# Editing a minibinder against a SAM-dependent methyltransferase

The target is a SAM-dependent methyltransferase from Cyclobacteriaceae.

Target sequence: MYTIRKKVNQINAYFPGKGSILDYGCGTGHFLKAAKADGWKVTGIEPNPTANTISNSHGVKTYLAYDELKKSKTFDIISLFHVLEHIHALRSTLKNLLKHLKTDGKLLIAVPNRESFDAQHYKEYWAAWDVPRHLYHFNQSSIQKLAEEFELQIESTLPMPFDAYYVSILSEKYQNPSRSGLLNIFRALQIGSKSNESASKKDNQYSSLLFILKKK

Starting binder: MPRFQRVLRRLGRSKDPEAQEAYAALVHVYRQLYFGMGYDEDDPEEFFEEIEEFLEDIAEIIEANL

In silico complex, binder last:
């Protein structure tokens, strides 16, 4: 998981003059609120009515569904932070979102990586399986195939090193529910560190990855 | 990082073996993030801010278990 500040810093790096962003699955709108404060023109989509109401109360224009967008509206950035794995109609949703992406715009997809060290270590206790809420369990190959299907090109694959710790803390609780909370945290910090070390030295298989995609 | 510093002091001063192991693990994470991973040479302050927010979050989780 990226922090709110990290997400904003990431989009600023691609568009220093700012621009327009659509965050699909924006939750309560905290990321978009921070981006708006930095000068971005922000739009959110959040199907959960309670979260949608909260996001709008922050001054973030937030819709329940993408089909409420004006057809001519386009964005410099469309982001899906830990959302793609929840989308029932994945392909049709992406097809329709891409109609709103500018020709030189970027699609940002952050997802858990089932081939990470921490996924292999925890096996059935790996918290990012999150069954049944997660409908898809991605790796780098499956994102590459999806990009090819939609005539997108992966421009960058960026590490998300903090997720190795958060996911491992939850996974230790699942694996050891009766053990001392402090001992579980200690073990999770060890596994998270090993996961990041393995990924950085060997194979870029971080616990989560941010894919930056563009139109071909 | 006021919470991180407070938690690190509490763990390091504790006679509890689990707290000493958590201290060592937390110090290792700190070192790995600041020295074991490349930082953005174009904006090192941004990189350090991200690490600080994360370490404050982890300290909050640890403190809830003290």

Every structure and outcome here comes from computation, with nothing measured in a lab.

## Glu49→Lys, Phe54→His and Ile58→Met

What do three edits along the binder's third helix do? They are predicted to be severely damaging, and no reliable complex emerges. Glu49 and Ile58 only graze the target to begin with, but Phe54 rests against its Phe162, Tyr165 and Tyr166. A smaller, more polar histidine may suit that aromatic patch poorly. The starting design remains the running best.

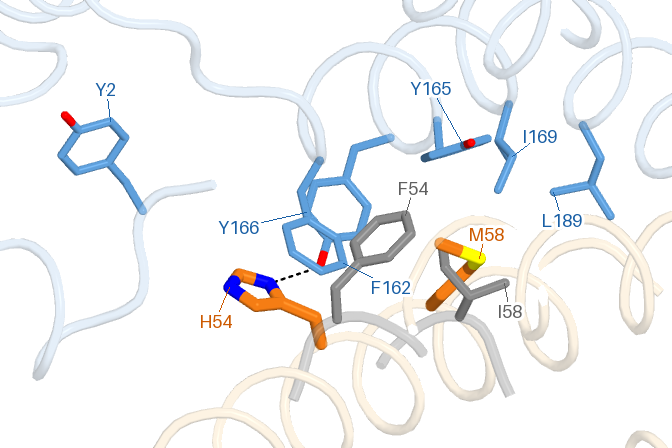
Phe54→His and Ile58→Met near target Phe162, Tyr165 and Tyr166, with old side chains gray, new ones orange and target residues blue. In every panel, a dashed line is a polar contact in that particular model; the text follows the consensus of the predictions, so the two can differ.

## Glu21→Ser, Glu50→Arg and Asp57→Gly

What if the binder gives up three acidic side chains? This is expected to reduce affinity. Ser21 still touches target Phe186, but Arg50 loses the glutamate's salt bridge to target Lys6, and Gly57 cannot keep the aspartate's hydrogen bond to target Tyr166. Either loss could contribute.

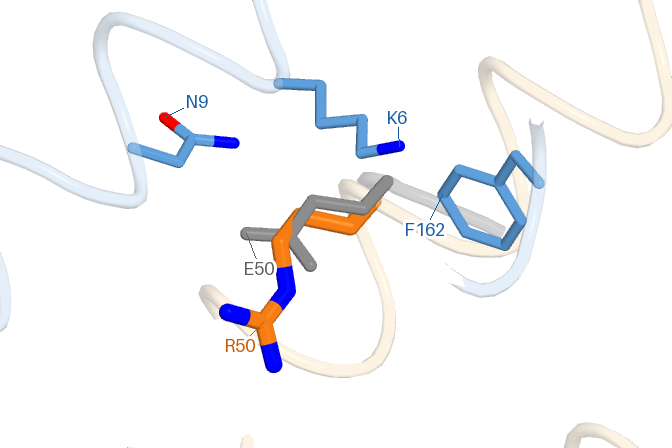
Glu50→Arg beside target Lys6, Asn9 and Phe162.

## Ala25→Tyr, Glu50→Trp and Ile62→Ala

How does the binder fare with two added aromatics and a trimmed isoleucine? The prediction is a large drop in affinity, with no trustworthy placement on the target. Tryptophan cannot pair with target Lys6 as glutamate does, and alanine offers less surface to target Ile185. Tyrosine may also crowd the spot where Ala25 meets target Phe186 and Leu189.

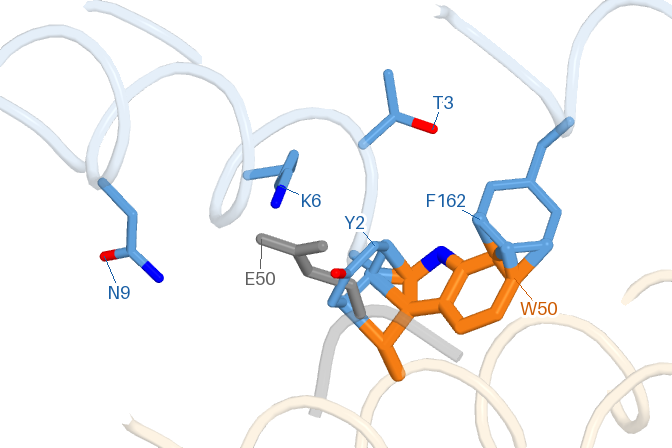
Glu50→Trp near target Thr3, Lys6 and Phe162.

## Leu11→Trp, Leu33→Phe and Glu53→Asp

What comes of enlarging two leucines and shortening a glutamate? The trio is predicted to be highly damaging. Trp11 stays on target Leu182, while Phe33 extends its reach from target Phe162 to Pro161 and Tyr165. Asp53 trades a hydrogen bond to target Thr3 for a salt bridge to Arg5. Binder Glu50 and Ile61 lose some packing, but the contacts do not clearly explain so large a drop.

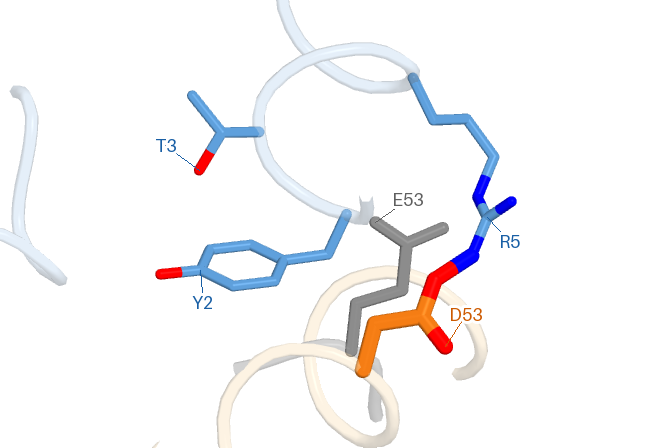
Glu53→Asp near target Tyr2, Thr3 and Arg5.

## Met37→Phe, Glu50→Gln and Phe54→Ile

What about a phenylalanine in a loop, with two edits in the third helix? Affinity is expected to fall sharply. Phe37 adds a contact with target Asn196, but neutral Gln50 loses both the salt bridge to target Lys6 and the contact with Phe162. Of the target's three aromatics, Ile54 reaches only Phe162, suggesting that a branched chain covers them less well than a flat ring.

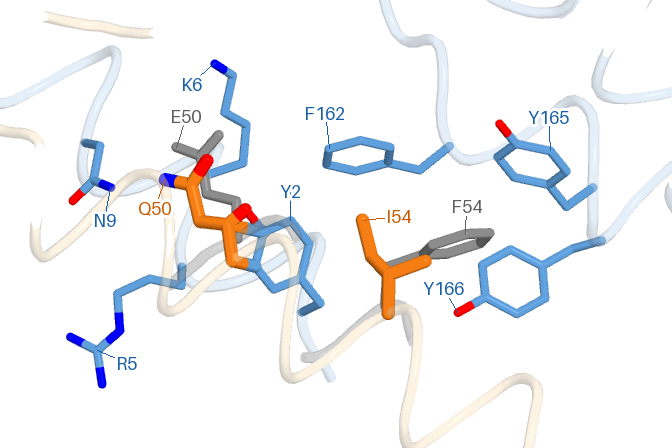
Glu50→Gln and Phe54→Ile near target Lys6, Phe162, Tyr165 and Tyr166.

## Ala22→Lys, Glu46→Lys and Glu50→Lys

How are three new lysines received? They are predicted to be very damaging, leaving the binder's position uncertain. Glu46 and Glu50 originally face target Asn9 and Lys6, so reversing their charges probably brings repulsion from that basic helix. Lys22 also puts a charge where alanine meets the target's greasy Leu182.

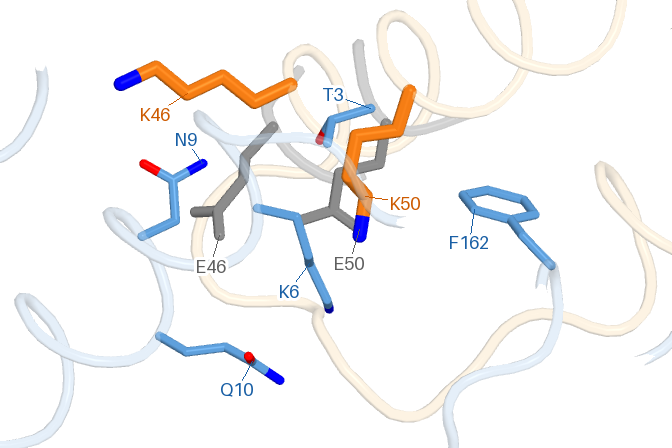
Glu46→Lys and Glu50→Lys near target Lys6, Asn9 and Gln10.

## Glu18→Gln, Phe54→Glu and Ile61→Phe

What happens when an acid turns neutral, a ring turns acidic and an isoleucine turns aromatic? The set is expected to reduce affinity greatly. Gln18 preserves the hydrogen bond to target Ser180, and Phe61 shifts from target Ile185 toward Ile169 and Leu170. Glu54 leaves both target tyrosines and sets a charge against Phe162. Histidine, isoleucine and glutamate at 54 have now all accompanied steep predicted losses, which implicates the missing phenylalanine.

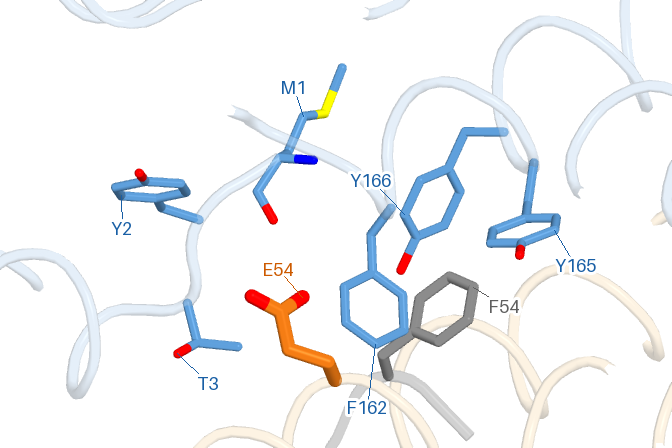
Phe54→Glu near target Thr3, Phe162, Tyr165 and Tyr166.

## Ala22→Gly, Glu41→Ile and Glu46→Thr

What follows from editing the second helix, the next loop and the third helix together? This combination is expected to enhance affinity, and it becomes the running best. Gly22 gives up alanine's contact with target Leu182, Ile41 makes no lasting contact, and Thr46 stays against target Asn9 without the old hydrogen bond. The benefit may be indirect, since binder Leu11 now meets target Phe186 and binder Glu21 forms a salt bridge with target Arg187. No single edit can take the credit.

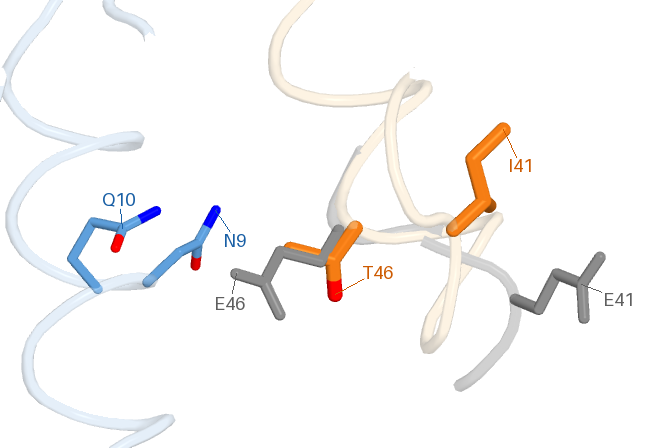
Glu46→Thr and Glu41→Ile, shown with target Asn9 and Gln10.

## Ala25→Ile and Ile61→Arg

How do a larger hydrophobe at 25 and a positive charge at 61 fare? The pair is predicted to be advantageous and is carried forward in the new running best. Ala25 only skims target Phe186, Leu189 and Gln190, whereas Ile25 nestles against all three, plausibly filling spare room. Position 61 switches from target Ile185 to Tyr166, whose ring can accommodate arginine's long chain. Binder Gln32 and Thr46 also gain hydrogen bonds to target Ser193 and Asn9, respectively.

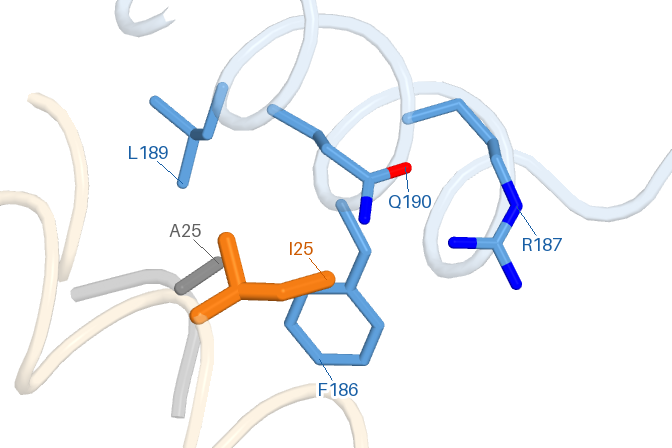
Ala25→Ile among target Phe186, Arg187, Leu189 and Gln190.

## Leu33→Met and Asn65→Leu

What do methionine in the second helix and leucine near the binder's tail bring? A large loss of affinity is expected. Met33 adds target Tyr165 to its contact with Phe162, and Leu65 adds target Ile185 to Gly181 and Leu182. However, binder Thr46 loses its hold on target Lys6 and Asn9, and binder Tyr39 leaves target Pro161. The local gains may disturb the wider fit, though the size of the loss is hard to explain.

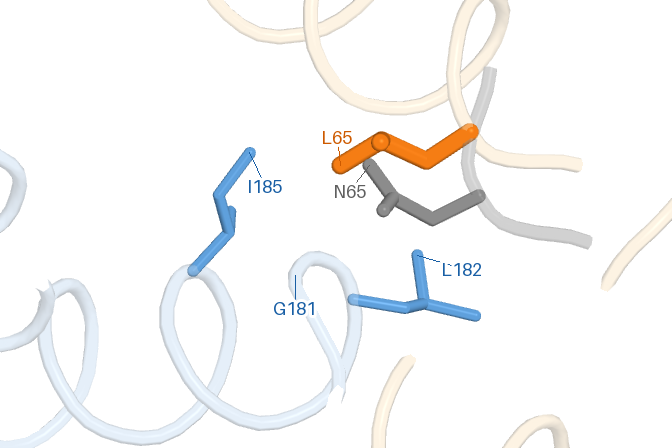
Asn65→Leu beside target Gly181, Leu182 and Ile185.

## Asp42→Leu and Glu50→Asp

What if a loop turns greasier while the acid at 50 shortens? These edits are predicted to be damaging. Leu42 finds new contacts with target Ala13, Tyr14 and Leu158. In the running best, Glu50 hydrogen-bonds to the backbone of target Thr3 and lies against Thr3, Lys6 and Phe162. Asp50 keeps only Phe162, so reach may matter alongside charge.

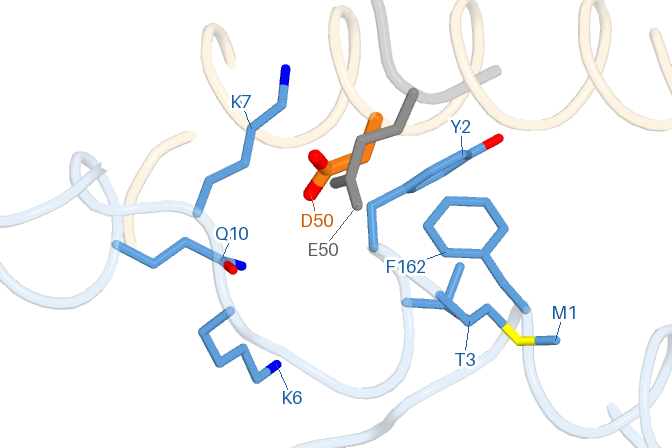
Glu50→Asp near target Thr3, Lys6 and Phe162.

## Gly36→Ala, Glu50→Asp and Asn65→Leu

How does Asp50 do alongside a loop alanine and Leu65? This grouping is expected to reduce affinity. Ala36, like the glycine, has no consistent target partner, and Leu65 again adds target Ile185. Asp50 hydrogen-bonds to target Thr3 but misses Lys6, and binder Glu49 loses its salt bridge to target Arg5. A looser grip on these basic residues may be responsible.

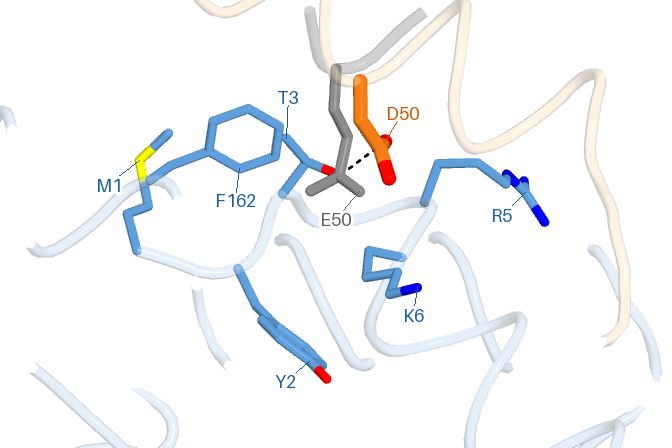
Glu50→Asp with target Thr3, Arg5, Lys6 and Phe162.

## Lys15→Asp, Glu18→Asp and Glu50→Asp

What is the effect of three aspartates? Predicted affinity falls. Position 15 has no stable target contact either way. Asp18 still touches target Leu183 but loses glutamate's hydrogen bond to that residue's backbone and its contact with Phe186. Asp50 forms a salt bridge with target Lys6 while letting go of Thr3. Both shortened acids seem to span less of the surface.

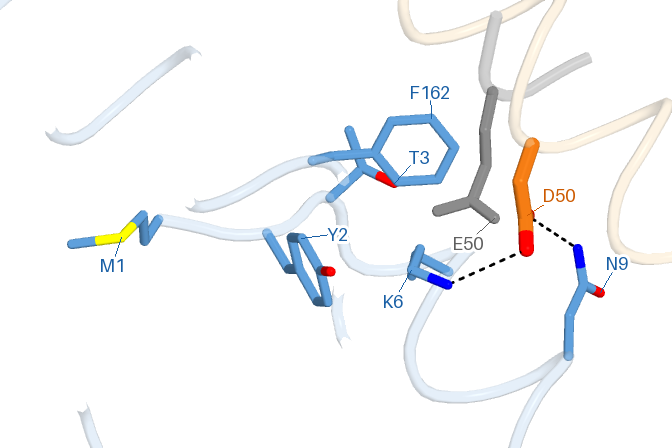
Glu50→Asp alongside target Thr3, Lys6, Asn9 and Phe162.

## Glu18→Tyr, Leu33→Tyr and Glu53→Arg

Where do two tyrosines and an arginine lead? They are predicted to be strongly damaging. Tyr18 loses the backbone hydrogen bond to target Leu183, and Arg53 settles against target Thr3, bringing positive charge toward a basic region. Tyr33 gains a hydrogen bond to target Tyr165, but binder Ile51 comes off target Phe162. Phenylalanine, methionine and tyrosine at 33 all reach Tyr165 and all accompany large predicted losses, hinting that leucine fits better.

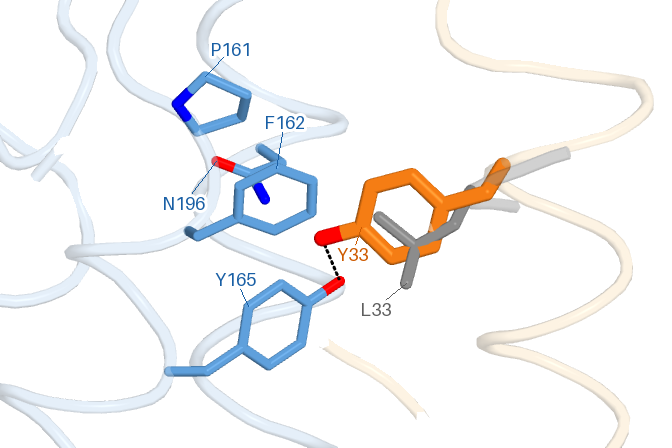
Leu33→Tyr near target Pro161, Phe162, Tyr165 and Asn196.

## Asp40→Glu, Thr46→Ala and Glu49→Lys

What about a longer loop acid, a smaller residue at 46 and a charge reversal at 49? Together they are expected to reduce affinity. Position 40 stays clear of the target. Ala46 lacks the hydroxyl that bonds to target Asn9, and Lys49 replaces a salt bridge to target Arg5 with neighboring positive charges. Both changes plausibly weaken this polar patch.

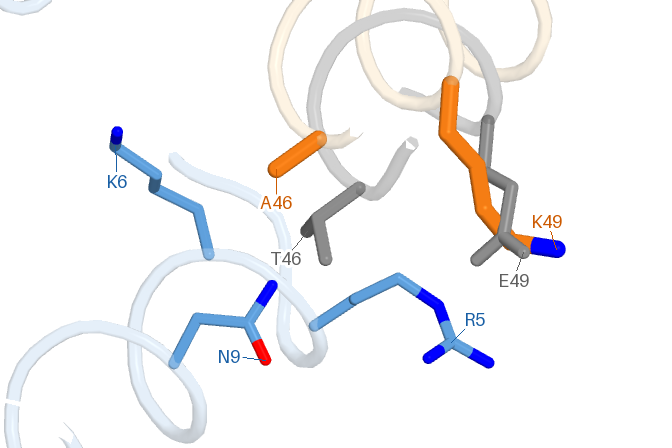
Thr46→Ala and Glu49→Lys facing target Arg5, Lys6 and Asn9.

## Glu21→Ala and Glu50→Asp

How does Asp50 pair with an alanine at 21? The result is predicted to be severely damaging. Asp50 retains much of glutamate's footprint here, including a hydrogen bond to target Thr3. Ala21, however, loses the salt bridge to target Arg187. Because the other Asp50 trials show milder predicted losses, that bridge is the likely difference, although neither edit is tested alone.

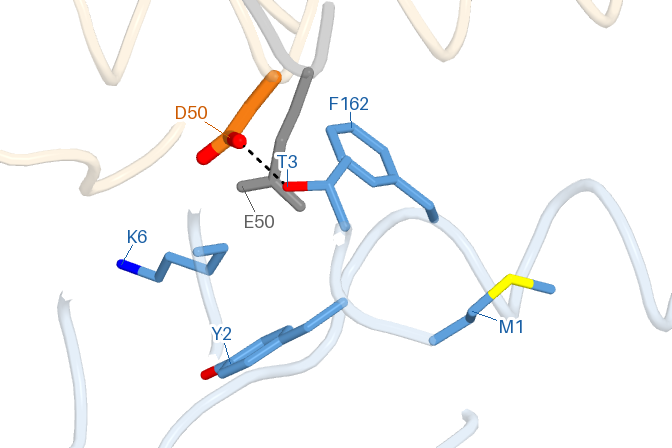
Glu50→Asp next to target Thr3, Lys6 and Phe162.

## Gln32→Lys, Tyr39→Phe and Arg61→Lys

What happens with two lysines and a tyrosine stripped of its hydroxyl? The trial is expected to reduce affinity. Phe39 spreads from target Pro161 to Pro159 and Tyr206, and Lys61 keeps arginine's contact with target Tyr166. The clearest cost is probably at 32: glutamine's amide can both donate and accept hydrogen bonds, engaging target Tyr165 and Ser193, while lysine merely brushes target Glu197.

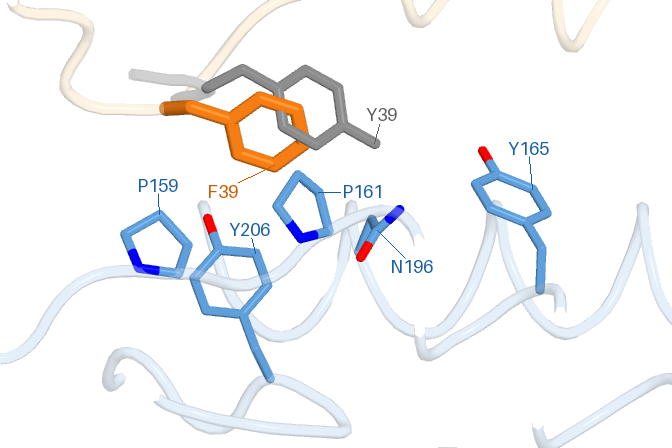
Tyr39→Phe near target Pro159, Pro161 and Tyr206.

## What this target wants from a binder

The best design overall carries Ala22→Gly, Ala25→Ile, Glu41→Ile, Glu46→Thr and Ile61→Arg. Its interface is modelled with confidence, and its predicted affinity is far higher than the starting design's.

Final binder: MPRFQRVLRRLGRSKDPEAQEGYAILVHVYRQLYFGMGYDIDDPETFFEEIEEFLEDIAERIEANL

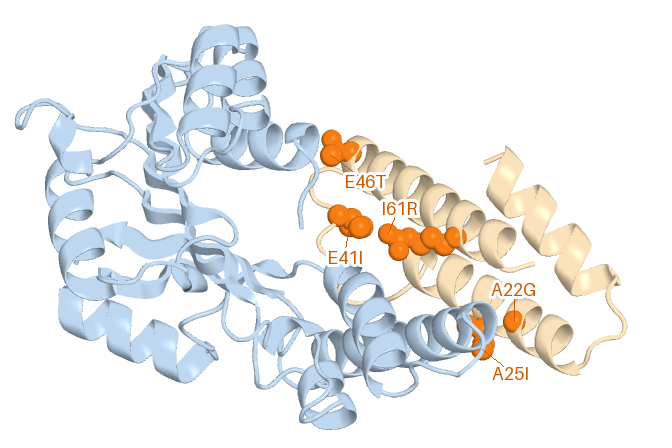
The final complex, with the target pale blue, the binder pale orange and side chains that differ from the start as orange spheres.

The predictions favor a well-fitted hydrophobic center. Binder Phe54 covers target Phe162, Tyr165 and Tyr166, with Leu33, Phe47 and Ile51 also gathered around Phe162. Binder Leu11, Ile25, Ile58 and Ile62 cover the target helix bearing Leu182, Ile185, Phe186 and Leu189.

Around that center, they favor acids facing the target's basic residues: binder Glu21 at Arg187, Glu49 at Arg5, and Glu50 beside Lys6 and Thr3. Hydrogen bonds complete the fit, from binder Glu18 to the backbone of target Leu183, Gln32 to Tyr165 and Ser193, Thr46 to Asn9, and Asp57 to Tyr166.

The predictions argue against positive charges near target Arg5 and Lys6, shorter acids at binder positions 18 and 50, and replacing binder Glu21, Gln32, Leu33 or Phe54. Because the edits always come in groups, each of these preferences is an inference. Extra contacts alone are a poor guide, as several trials gain them and still lose predicted affinity.